The target is an AbrB/MazE/SpoVT family DNA-binding domain-containing protein from Salipaludibacillus agaradhaerens, and the binder is an antibody Fv.

Target sequence: MENAHHLTLINTHLTCTFSRHQTVRLPYELRKKLPFLQRESVSVIFGDNQHEIKIVRPGPESYHNEMSVNKNGTIRIPSEIKKFMSIKEGDVLSIFLFHNHEGLVLYRC

Starting Fv: VH: EVQLVQSGAEVKKPGASVKVSCKASGYTFTSYAISWVRQAPGQRLEWMGYIRPGNGNTKYNEKFTGRVTITRDTSASTAYMELSSLRSEDTAVYYCAREKRLPMPSGSLTLAYWGQGTLVTVSS VL: DIQMTQSPSSLSASVGDRVTITCRASQDIRNYVNWYQQKPGKAPKLLLYYSKLLESGVPSRFSGSGSGTDYTLTISSLQPEDFATYFCQQMYSYPTTFGGGTKVEIK

Folding the sequences together gives this model.
Amino acid sequence: MENAHHLTLINTHLTCTFSRHQTVRLPYELRKKLPFLQRESVSVIFGDNQHEIKIVRPGPESYHNEMSVNKNGTIRIPSEIKKFMSIKEGDVLSIFLFHNHEGLVLYRC
Amino acid sequence: EVQLVQSGAEVKKPGASVKVSCKASGYTFTSYAISWVRQAPGQRLEWMGYIRPGNGNTKYNEKFTGRVTITRDTSASTAYMELSSLRSEDTAVYYCAREKRLPMPSGSLTLAYWGQGTLVTVSS
Amino acid sequence: DIQMTQSPSSLSASVGDRVTITCRASQDIRNYVNWYQQKPGKAPKLLLYYSKLLESGVPSRFSGSGSGTDYTLTISSLQPEDFATYFCQQMYSYPTTFGGGTKVEIK
């Protein structure tokens, strides 16, 4: 947990939008690159600050945080993250990739 | 509604063991970790450890390792905490508490639901 | 272990007063802080989680703020039912640890 804030990030130059249903849709271009997004679930967790969301491969202790990734790349964002970040419908999030391709950071500008 | 009901107060002599139960209701017992936390009179809360009842995995505060054992009986929706080699400084109220789900890298240690507490008195 | 230093240890205040309680962690804990209220003879009650998120059913006069090592709980207008002891808790690393508490007494 402590070491997560030291990961190197790659700017994908892609974005997604927070929907009225508390979801984001990840672009297909990105999903092709990330095998963990082809699984049935991911862990959607707090980022390092109030501007960020992390989406990572589920670990042994993250099963309570797992969200389904549907066929079109849609992922539900936990209400706690919405509240902490004060995200609202229509907010645009920039997508960053872990250099090891095992996770994403969604950043609200 | 989530409820955690603990066993009654205990009086023990130094060197004995105590086992406190925590019966859960109002939710799926195997889906949430249960922690044990104690509070000596006038003192701060101390986390002792937790159990994940679905698989029985535990994590302990190393302060208590070797003396504390946390177990569960899934058919009874009950968690247990046993503390051995009791000393007078183990006199405290012992609480079980259930986690709140939070989107964190590891399991949540946010304790939203608490049992009523069990006073354990260790006196010679 | 991460040390949680809570201040003040006690305070007296009147109904309607603004009350501020602080916790300092021995290292950066990145908003991994909860706040609890405990009344005599009762189990703790969760008030705030993840630094500033209000637990369901908790009045909006309770708020949290802070970053890094320094975190605060604020009661904007103290009510008679707020007589209690308040504890912070870090959940950044194992073992989770609690502050020493702040006893709030109503004048």
């Amino acid at each position: 947990m402590e070491n997560a804030h030291h990961l190197t990030l790659i700017n994908t130059h892609l974005t997604c939008t927070f929907s009225r249903h508390q979801t984001v849709r990840l672009p297909y271009e990105l999903r092709k690159k990330l095998p963990f997004l082809q699984r049935e679930s991911v862990s959607v967790i707090f980022g390092d600050n109030q501007h960020e969301i992390k989406i990572v491969r589920p670990g042994p202790e993250s099963y309570h945080n797992e969200m389904s990734v549907n066929k079109n790349g849609t992922i539900r964002i936990p209400s706690e993250i919405k509240k902490f970040m004060s995200i609202k419908e229509g907010d645009v999030l920039s997508i960053f990739l872990f250099h090891n391709h095992e996770g994403l950071v969604l950043y609200r500008c | 509604e989530v409820q955690l009901v603990q066993s009654g107060a205990e009086v023990k002599k130094p060197g004995a063991s105590v086992k406190v139960s925590c019966k859960a209701s109002g939710y799926t017992f195997t889906s949430y970790a249960i922690s044990w936390v104690r509070q000596a009179p006038g003192q701060r809360l101390e986390w002792m450890g937790y159990i994940r009842p679905g698989n029985g995995n535990t994590k302990y505060n190393e302060k208590f390792t070797g003396r504390v054992t946390i177990t569960r009986d899934t058919s009874a929706s009950t968690a247990y905490m046993e503390l051995s080699s009791l000393r007078s400084e183990d006199t405290a109220v012992y609480y079980c508490a259930r986690e709140k789900r939070l989107p964190m890298p590891s399991g949540s240690l946010t304790l939203a639901y608490w049992g009523q507490g069990t006073l354990v008195t260790v006196s010679s | 272990d991460i040390q949680m230093t809570q201040s003040p240890s006690s305070l007296s205040a009147s109904v309607g007063d603004r009350v501020t309680i602080t916790c300092r962690a021995s290292q950066d804990i990145r908003n991994y802080v909860n706040w609890y209220q405990q009344k005599p003879g009762k189990a703790p009650k969760l008030l705030l989680y993840y630094s500033k998120l209000l637990e369901s059913g908790v009045p909006s006069r309770f708020s949290g703020s802070g970053s890094g090592t320094d975190y605060t709980l604020t009661i904007s207008s103290l009510q008679p039912e707020d007589f209690a002891t308040y504890f912070c808790q870090q959940m950044y690393s194992y073992p989770t640890t609690f502050g020493g508490g702040t006893k709030v007494e109503i004048k």

The site spans a strand carrying Ile45 and Phe46, a helix carrying Glu80, Ile81, Lys83 and Phe84, and a loop running from Glu61 to Asn65. Antibody residues take the prefix H: (heavy chain) or L: (light chain) and are numbered sequentially along each chain; residues without a prefix belong to the target. At the start, CDR-H3 lies against the strand, CDR-L2 covers Phe46 and the helix, and H:Arg52 forms a salt bridge with Glu61.

All structures and binding effects are model predictions, and experiments might show something different. Each variant is built on and compared with the reference, the best design up to that point.

## Variant 1

H:P103Q, H:P105I and H:G107D together have a strongly negative predicted effect. In the reference, H:Pro103 makes a main-chain hydrogen bond with Phe46 and rests against Phe46, Pro78, Glu80 and Ile81. H:Pro105 contacts Ile45, while H:Gly107 grazes Glu61. The variant cannot be placed reliably on the target. Removing two prolines may loosen CDR-H3, and the aspartate may be repelled by Glu61, but these effects cannot be separated.

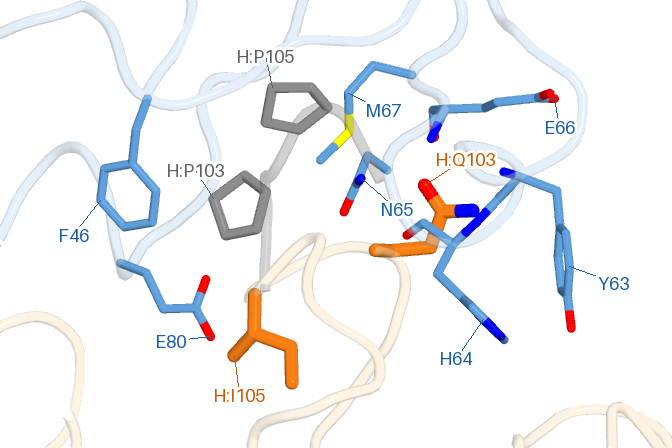
H:P103Q and H:P105I, overlaid on the reference pose near Phe46, Asn65 and Glu80, with old side chains in gray, new ones in orange and target residues in blue. These views use one predicted model apiece and draw its polar contacts as dashes; the text goes by what most predictions agree on, which may be fewer bonds.

## Variant 2

With L:N31E alone, the design comes out far behind in the prediction. L:Asn31 of CDR-L1 lies against Phe84, whereas the glutamate variant has no dependable binding pose. A carboxylate is costly to remove from water and would sit near both this aromatic ring and the acidic Asp48, which plausibly explains the loss.

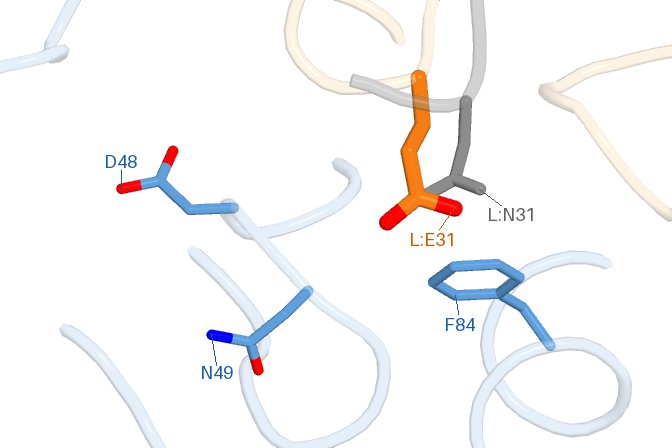
L:N31E with Asp48, Asn49 and Phe84.

## Variant 3

The predicted effect of L:R30L with L:L53V is strongly negative. L:Arg30 originally contacts His5, and L:Leu53 of CDR-L2 reaches Phe46, Glu80, Lys83 and Phe84. After substitution, the placement of the Fv is uncertain. The shorter, β-branched valine may fail to span the same surface, although losing the arginine could matter as much.

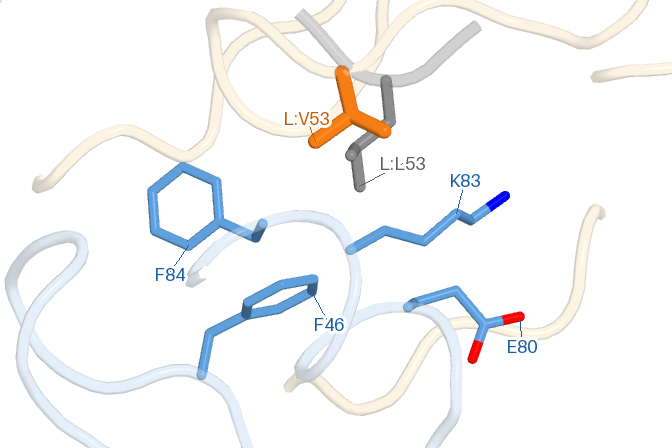
L:L53V with Phe46, Glu80, Lys83 and Phe84.

## Variant 4

Combining H:R101K, H:L102I and H:M104A puts the design ahead in the prediction, and it becomes the reference. H:Lys101 stays against His64 but lacks the hydrogen bond that arginine made there. H:Ile102 forms a backbone hydrogen bond to His64, where leucine only brushed Asn65 and Glu80. H:Ala104 gives up the methionine's contact with Phe46 and keeps the backbone bond to Asn65. CDR-H3 may seat more easily with less bulk, but the gain belongs to the three substitutions as a group.

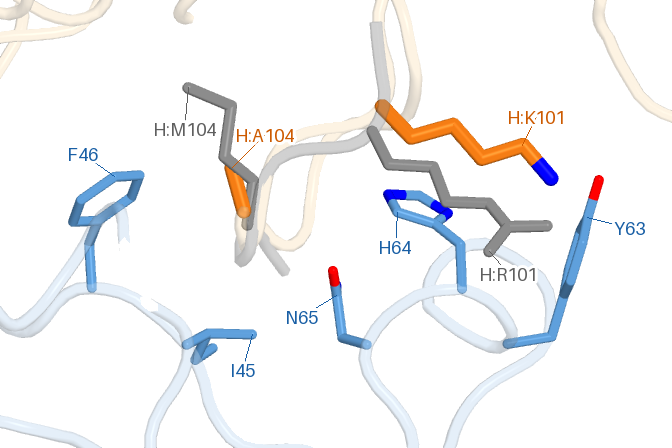
H:M104A and H:R101K with Ile45, Phe46, His64 and Asn65.

## Variant 5

L:N31F has a positive predicted effect and is carried forward. Like asparagine, phenylalanine contacts Phe84, and it also reaches Asn49. The backbone bond from H:Ile102 to His64 disappears, so the improvement does not depend on it. Taken with variant 2, this suggests that the surface around Phe84 favors a broad nonpolar ring, accepts a neutral amide and tolerates an acid poorly.

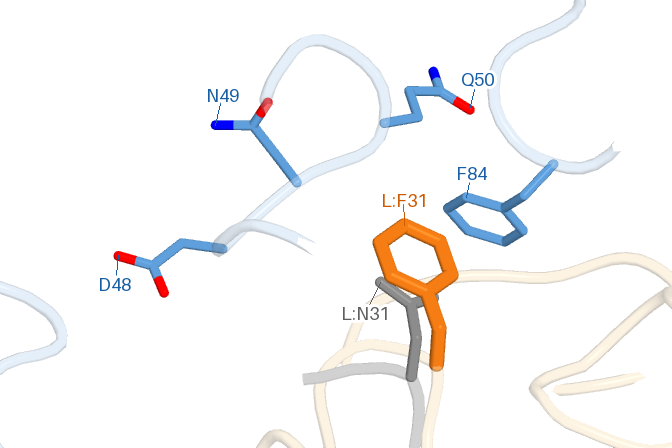
L:N31F with Asp48, Asn49, Gln50 and Phe84.

## Variant 6

A variant bearing H:N57K, L:L53G and L:Y92F falls far behind in the prediction. None of the new residues holds a lasting contact with the target. H:Asn57 had only a marginal contact with Glu61, as did L:Tyr92 with Met1 and Glu2. Glycine, however, removes the whole leucine side chain that lay across Phe46 and the helix. This is the likeliest cause and agrees with variant 3, though neither variant isolates the position.

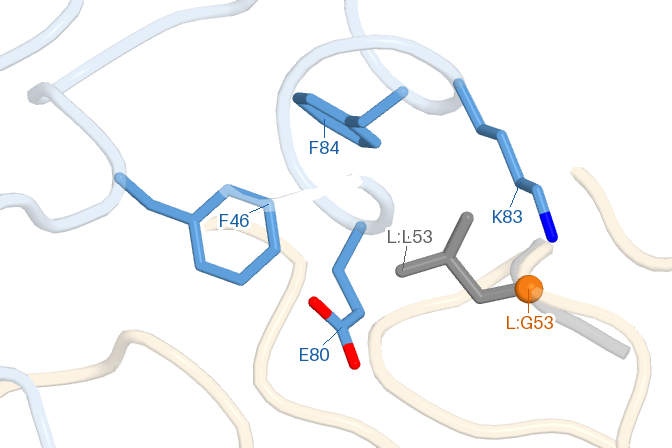
L:L53G with Phe46, Glu80, Lys83 and Phe84.

## Variant 7

For H:S106N, L:F31G and L:Y92K, the predicted effect is negative and large. L:Gly31 loses the ring's contacts with Asn49 and Phe84, L:Lys92 loses the tyrosine's faint contact with the target's N-terminus, and H:106 is unengaged before and after. The Fv shifts, and L:Lys52 no longer bonds to the Phe84 backbone. New hydrogen bonds from H:Tyr50 to Glu61 and from H:Arg52 to Tyr63 do not compensate, possibly because the light chain's hold around Phe84 matters more.

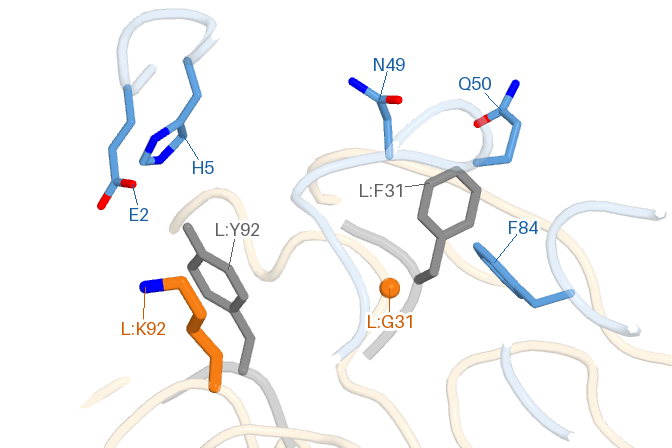
L:F31G and L:Y92K with Glu2, His5, Asn49, Gln50 and Phe84.

## Variant 8

L:R30W paired with L:Y50S leaves the design far behind in the prediction. In the current reference, L:Arg30 forms salt bridges with Glu2 and Asp48, and L:Tyr50 lies against both Phe46 and Phe84. No trustworthy pose emerges for the variant. Tryptophan cannot supply the positive charge, and serine is probably too small to cover two phenylalanines, so either substitution could be responsible.

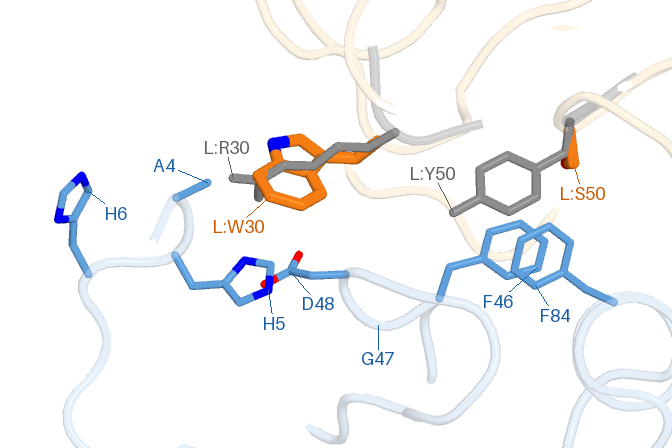
L:R30W and L:Y50S with His5, Phe46, Asp48 and Phe84.

## Variant 9

The predicted effect of H:E99P is essentially neutral, and the reference is retained. Neither glutamate nor proline at this position near the base of CDR-H3 engages the target consistently. L:Phe31 and L:Lys52 pick up contacts with Gln50, without evident benefit. In this background the glutamate appears dispensable.

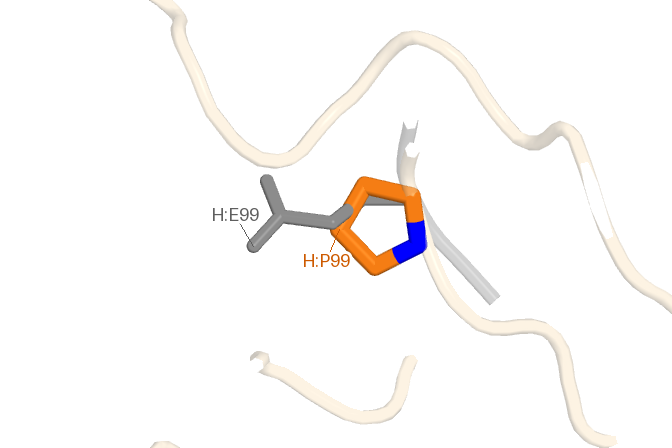
H:E99P, with no target residue near enough to be drawn.

## Variant 10

Together, H:K101L, L:Y50D and L:Y92H have a strongly negative predicted effect. The original residues contact His64 (H:Lys101), contact Phe46 and Phe84 (L:Tyr50), and skim Met1 and Glu2 (L:Tyr92). The variant's orientation on the target is unresolved, so its contacts are unknown. An aspartate facing two aromatic rings is the most obvious mismatch, but the other substitutions may contribute.

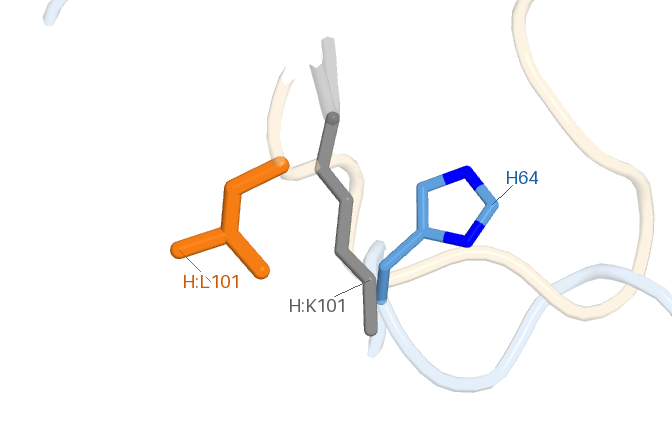
H:K101L, overlaid on the reference pose, with His64.

## Variant 11

H:L109Q comes out about level in the prediction and is not kept. This CDR-H3 position makes no persistent target contact as either leucine or glutamine, which is consistent with its indifference to the change in polarity.

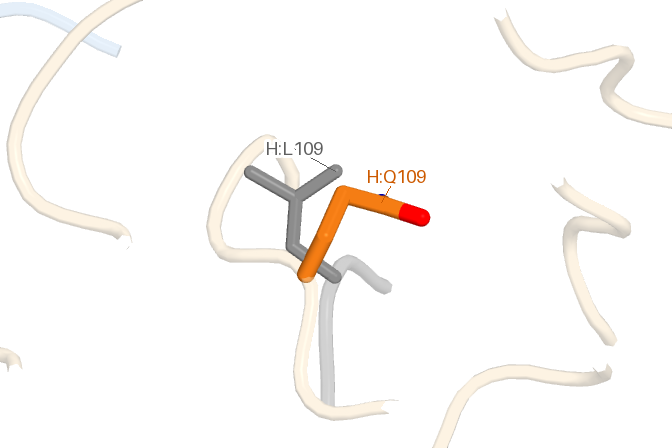
H:L109Q, with no target residue in drawing range.

## Variant 12

The single substitution L:Y49V comes out far behind in the prediction. L:Tyr49 is a framework residue that rests on Glu80, a contact valine does not maintain. The Fv moves: H:Pro103 loses both its packing and its main-chain bond with Phe46, and H:Arg52 loses its salt bridge to Glu61. Replacement contacts arise from H:Lys59 to Glu61, H:Ile102 to Glu80 and L:Tyr32 to the Phe46 backbone. The tyrosine thus seems to help position the whole Fv, despite its modest direct contact.

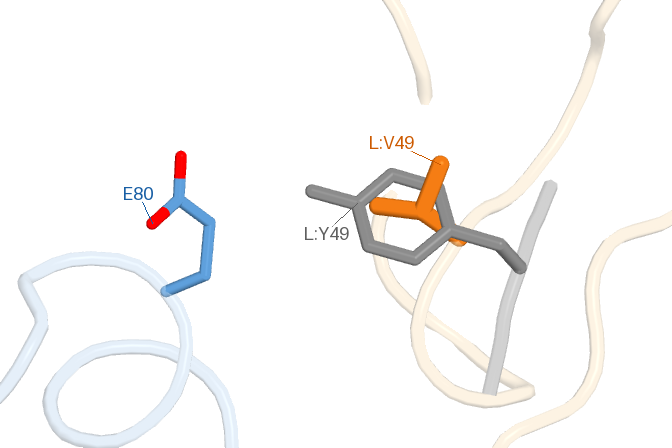
L:Y49V with Glu80.

## Variant 13

The prediction for H:P103G with L:Y50N is strongly negative. Both original residues contact Phe46, with the proline also touching Pro78, Glu80 and Ile81 and the tyrosine touching Phe84. The variant lacks a well-defined pose. Glycine could in principle keep the main-chain bond to Phe46, but it offers neither proline's rigidity nor its nonpolar surface. Asparagine likewise covers much less than tyrosine, so the loss may come from either side.

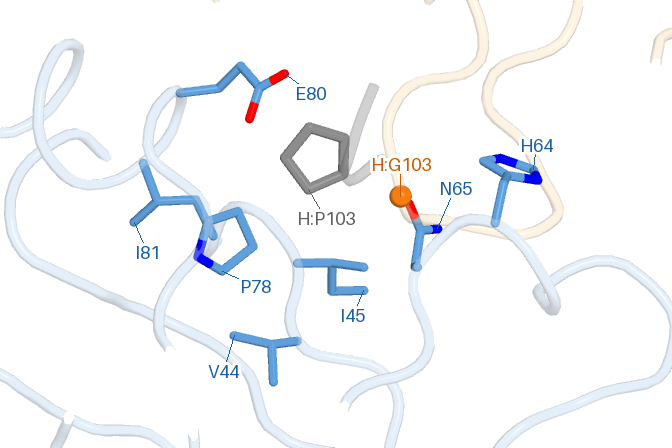
H:P103G, overlaid on the reference pose, with Ile45, Pro78, Glu80 and Ile81.

## Variant 14

With H:E99P and H:S108I, the design comes out ahead in the prediction and becomes the new reference. Neither position previously held the target. Now H:Pro99 and H:Ile108 both pack against Tyr63, and the backbone of H:Pro99 hydrogen-bonds to it. H:Ala33 adds its own packing and backbone bond to Tyr63, H:Arg52 gains a bond to the Glu61 backbone, and L:Leu53 leaves Phe46.

The heavy chain appears to form a pocket with nonpolar walls for the tyrosine ring and backbone partners for its polar group. Since H:E99P alone is neutral in variant 9, the isoleucine is needed for this gain. Whether it would suffice without the proline is untested.

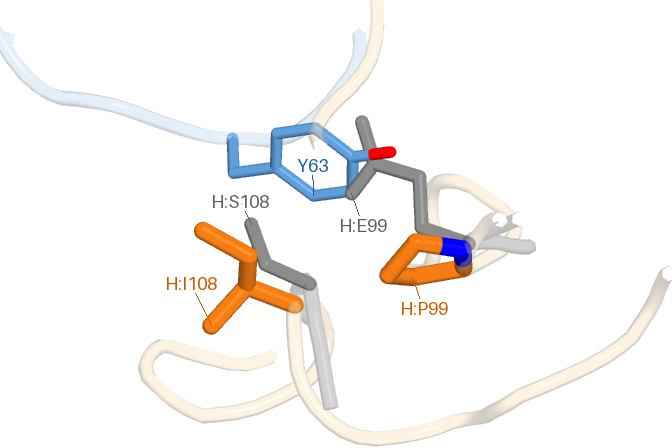
H:E99P and H:S108I with Tyr63.

## Variant 15

L:S93F has no appreciable predicted effect, so the reference stands. Neither serine nor phenylalanine at this CDR-L3 position stays in contact with the target. Unlike the ring at L:31, this one apparently finds no surface to rest on.

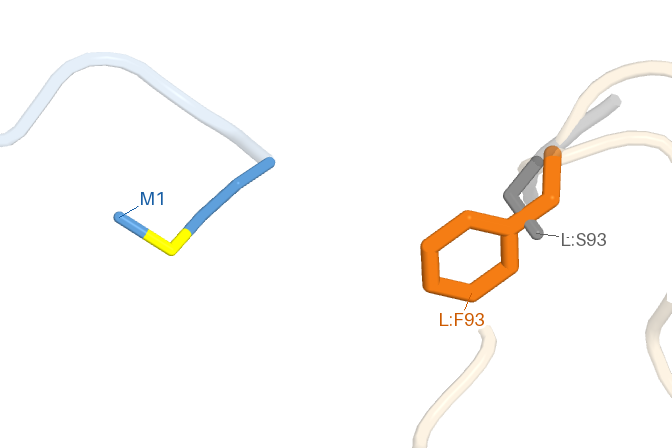
L:S93F with Met1.

## Variant 16

Introducing H:P103F, H:I108D and L:Y94L gives a large negative predicted effect. H:Phe103 keeps the main-chain bond to Phe46 and the contacts with Pro78, Glu80 and Ile81, but trades packing on Ile45 and Phe46 for Asn65 and Met67. H:Asp108 does not engage Tyr63, H:Ala33 lets go of it, and H:Arg52 loses its bond to the Glu61 backbone. L:94 is out of contact in both designs.

Elsewhere, L:Arg30 approaches the like-charged Lys54, while L:Lys52 bonds to Gln50 and L:Leu53 returns to Phe46. Disruption of the Tyr63 pocket by a charged residue is a plausible cause, alongside the altered fit at H:103.

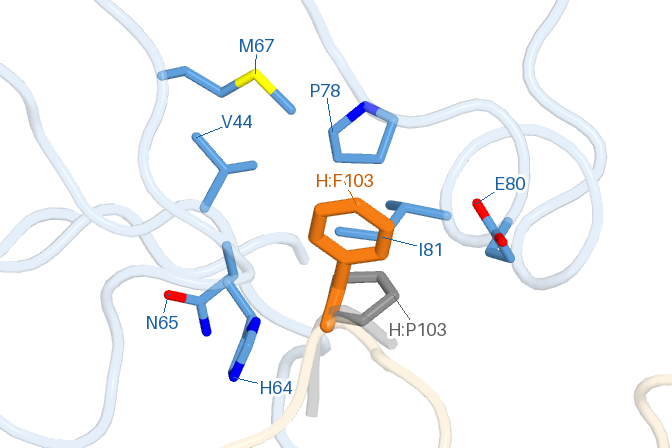
H:P103F with Asn65, Met67, Pro78, Glu80 and Ile81.

## Variant 17

L:Y32P comes out behind in the prediction. The tyrosine has no regular target contact, whereas the proline touches Glu2. L:Tyr94 also reaches Met1 and L:Leu53 regains Phe46, but H:Pro105 separates from Ile45. Contacts at the target's N-terminus may be worth less than packing on the strand, or proline may distort CDR-L1; the contacts alone do not settle this.

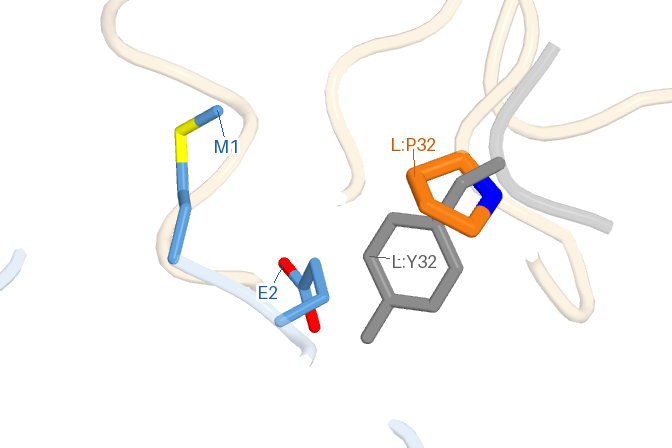
L:Y32P with Met1 and Glu2.

## Variant 18

The predicted effect of H:P103F with H:I108G is strongly negative. As in variant 16, the phenylalanine retains the main-chain bond to Phe46 while its packing moves from the strand to Asn65 and Met67. H:Gly108 leaves Tyr63 uncovered, H:Ala33 and H:Pro99 stop packing on that ring, and H:Arg52 loses the Glu61 backbone. Added contacts, including H:Tyr32 with His64 and L:Tyr50 with the Gly47 backbone, do not make up the deficit. The pocket thus weakens even without a new charge, suggesting that it needs the isoleucine's bulk, although both variants also carry H:P103F.

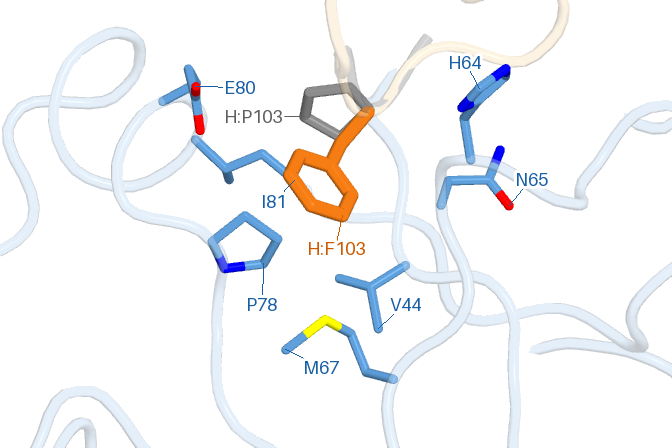
H:P103F with Val44, Asn65, Met67, Pro78 and Ile81.

## Final design and target preferences

The best design is variant 14, which carries H:E99P, H:R101K, H:L102I, H:M104A, H:S108I and L:N31F. It comes out far ahead of the starting Fv in the prediction, and its interface is modelled with confidence.

Final Fv: VH: EVQLVQSGAEVKKPGASVKVSCKASGYTFTSYAISWVRQAPGQRLEWMGYIRPGNGNTKYNEKFTGRVTITRDTSASTAYMELSSLRSEDTAVYYCARPKKIPAPSGILTLAYWGQGTLVTVSS VL: DIQMTQSPSSLSASVGDRVTITCRASQDIRFYVNWYQQKPGKAPKLLLYYSKLLESGVPSRFSGSGSGTDYTLTISSLQPEDFATYFCQQMYSYPTTFGGGTKVEIK

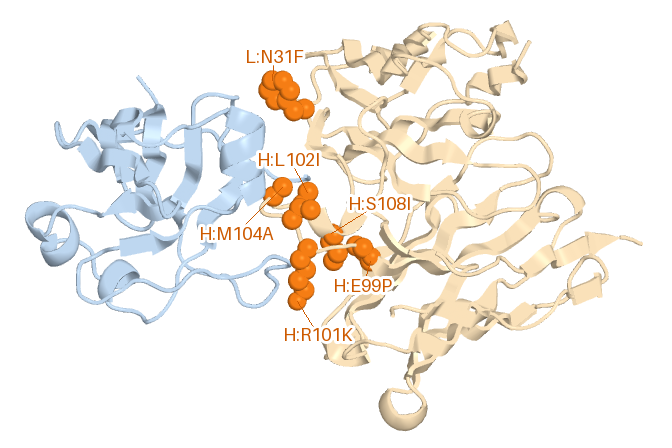
The final complex, with the target in pale blue, the binder in pale orange and side chains that differ from the start as orange spheres.

The predictions favor a compact CDR-H3 against Ile45 and Phe46, with prolines at H:103 and H:105, alanine at H:104 and a main-chain bond to Phe46. Around Phe84 and its helix, they favor large aromatic or aliphatic side chains: L:Phe31, L:Tyr49, L:Tyr50 and L:Leu53. Single substitutions support L:31 and L:49, whereas the evidence for the others comes from combinations.

Tyr63 is best served by the pocket formed by H:Ala33, H:Pro99 and H:Ile108, with H:Lys101 lying against Tyr63 and His64. Polar partners complete the modelled interface: H:Arg52, H:Asn55 and H:Asn57 at Glu61, L:Arg30 at Asp48, and L:Lys52 at the Phe84 backbone.

The predictions disfavor an acid at L:31, proline at L:32, a small residue at L:49, and combinations that replace H:Pro103 or shrink L:Tyr50, L:Leu53 or H:Ile108. Changes that create no contact, as at H:109 and L:93, offer little, and new contacts are not expected to help when they come at the expense of the hold on Ile45, Phe46, Tyr63 or Phe84.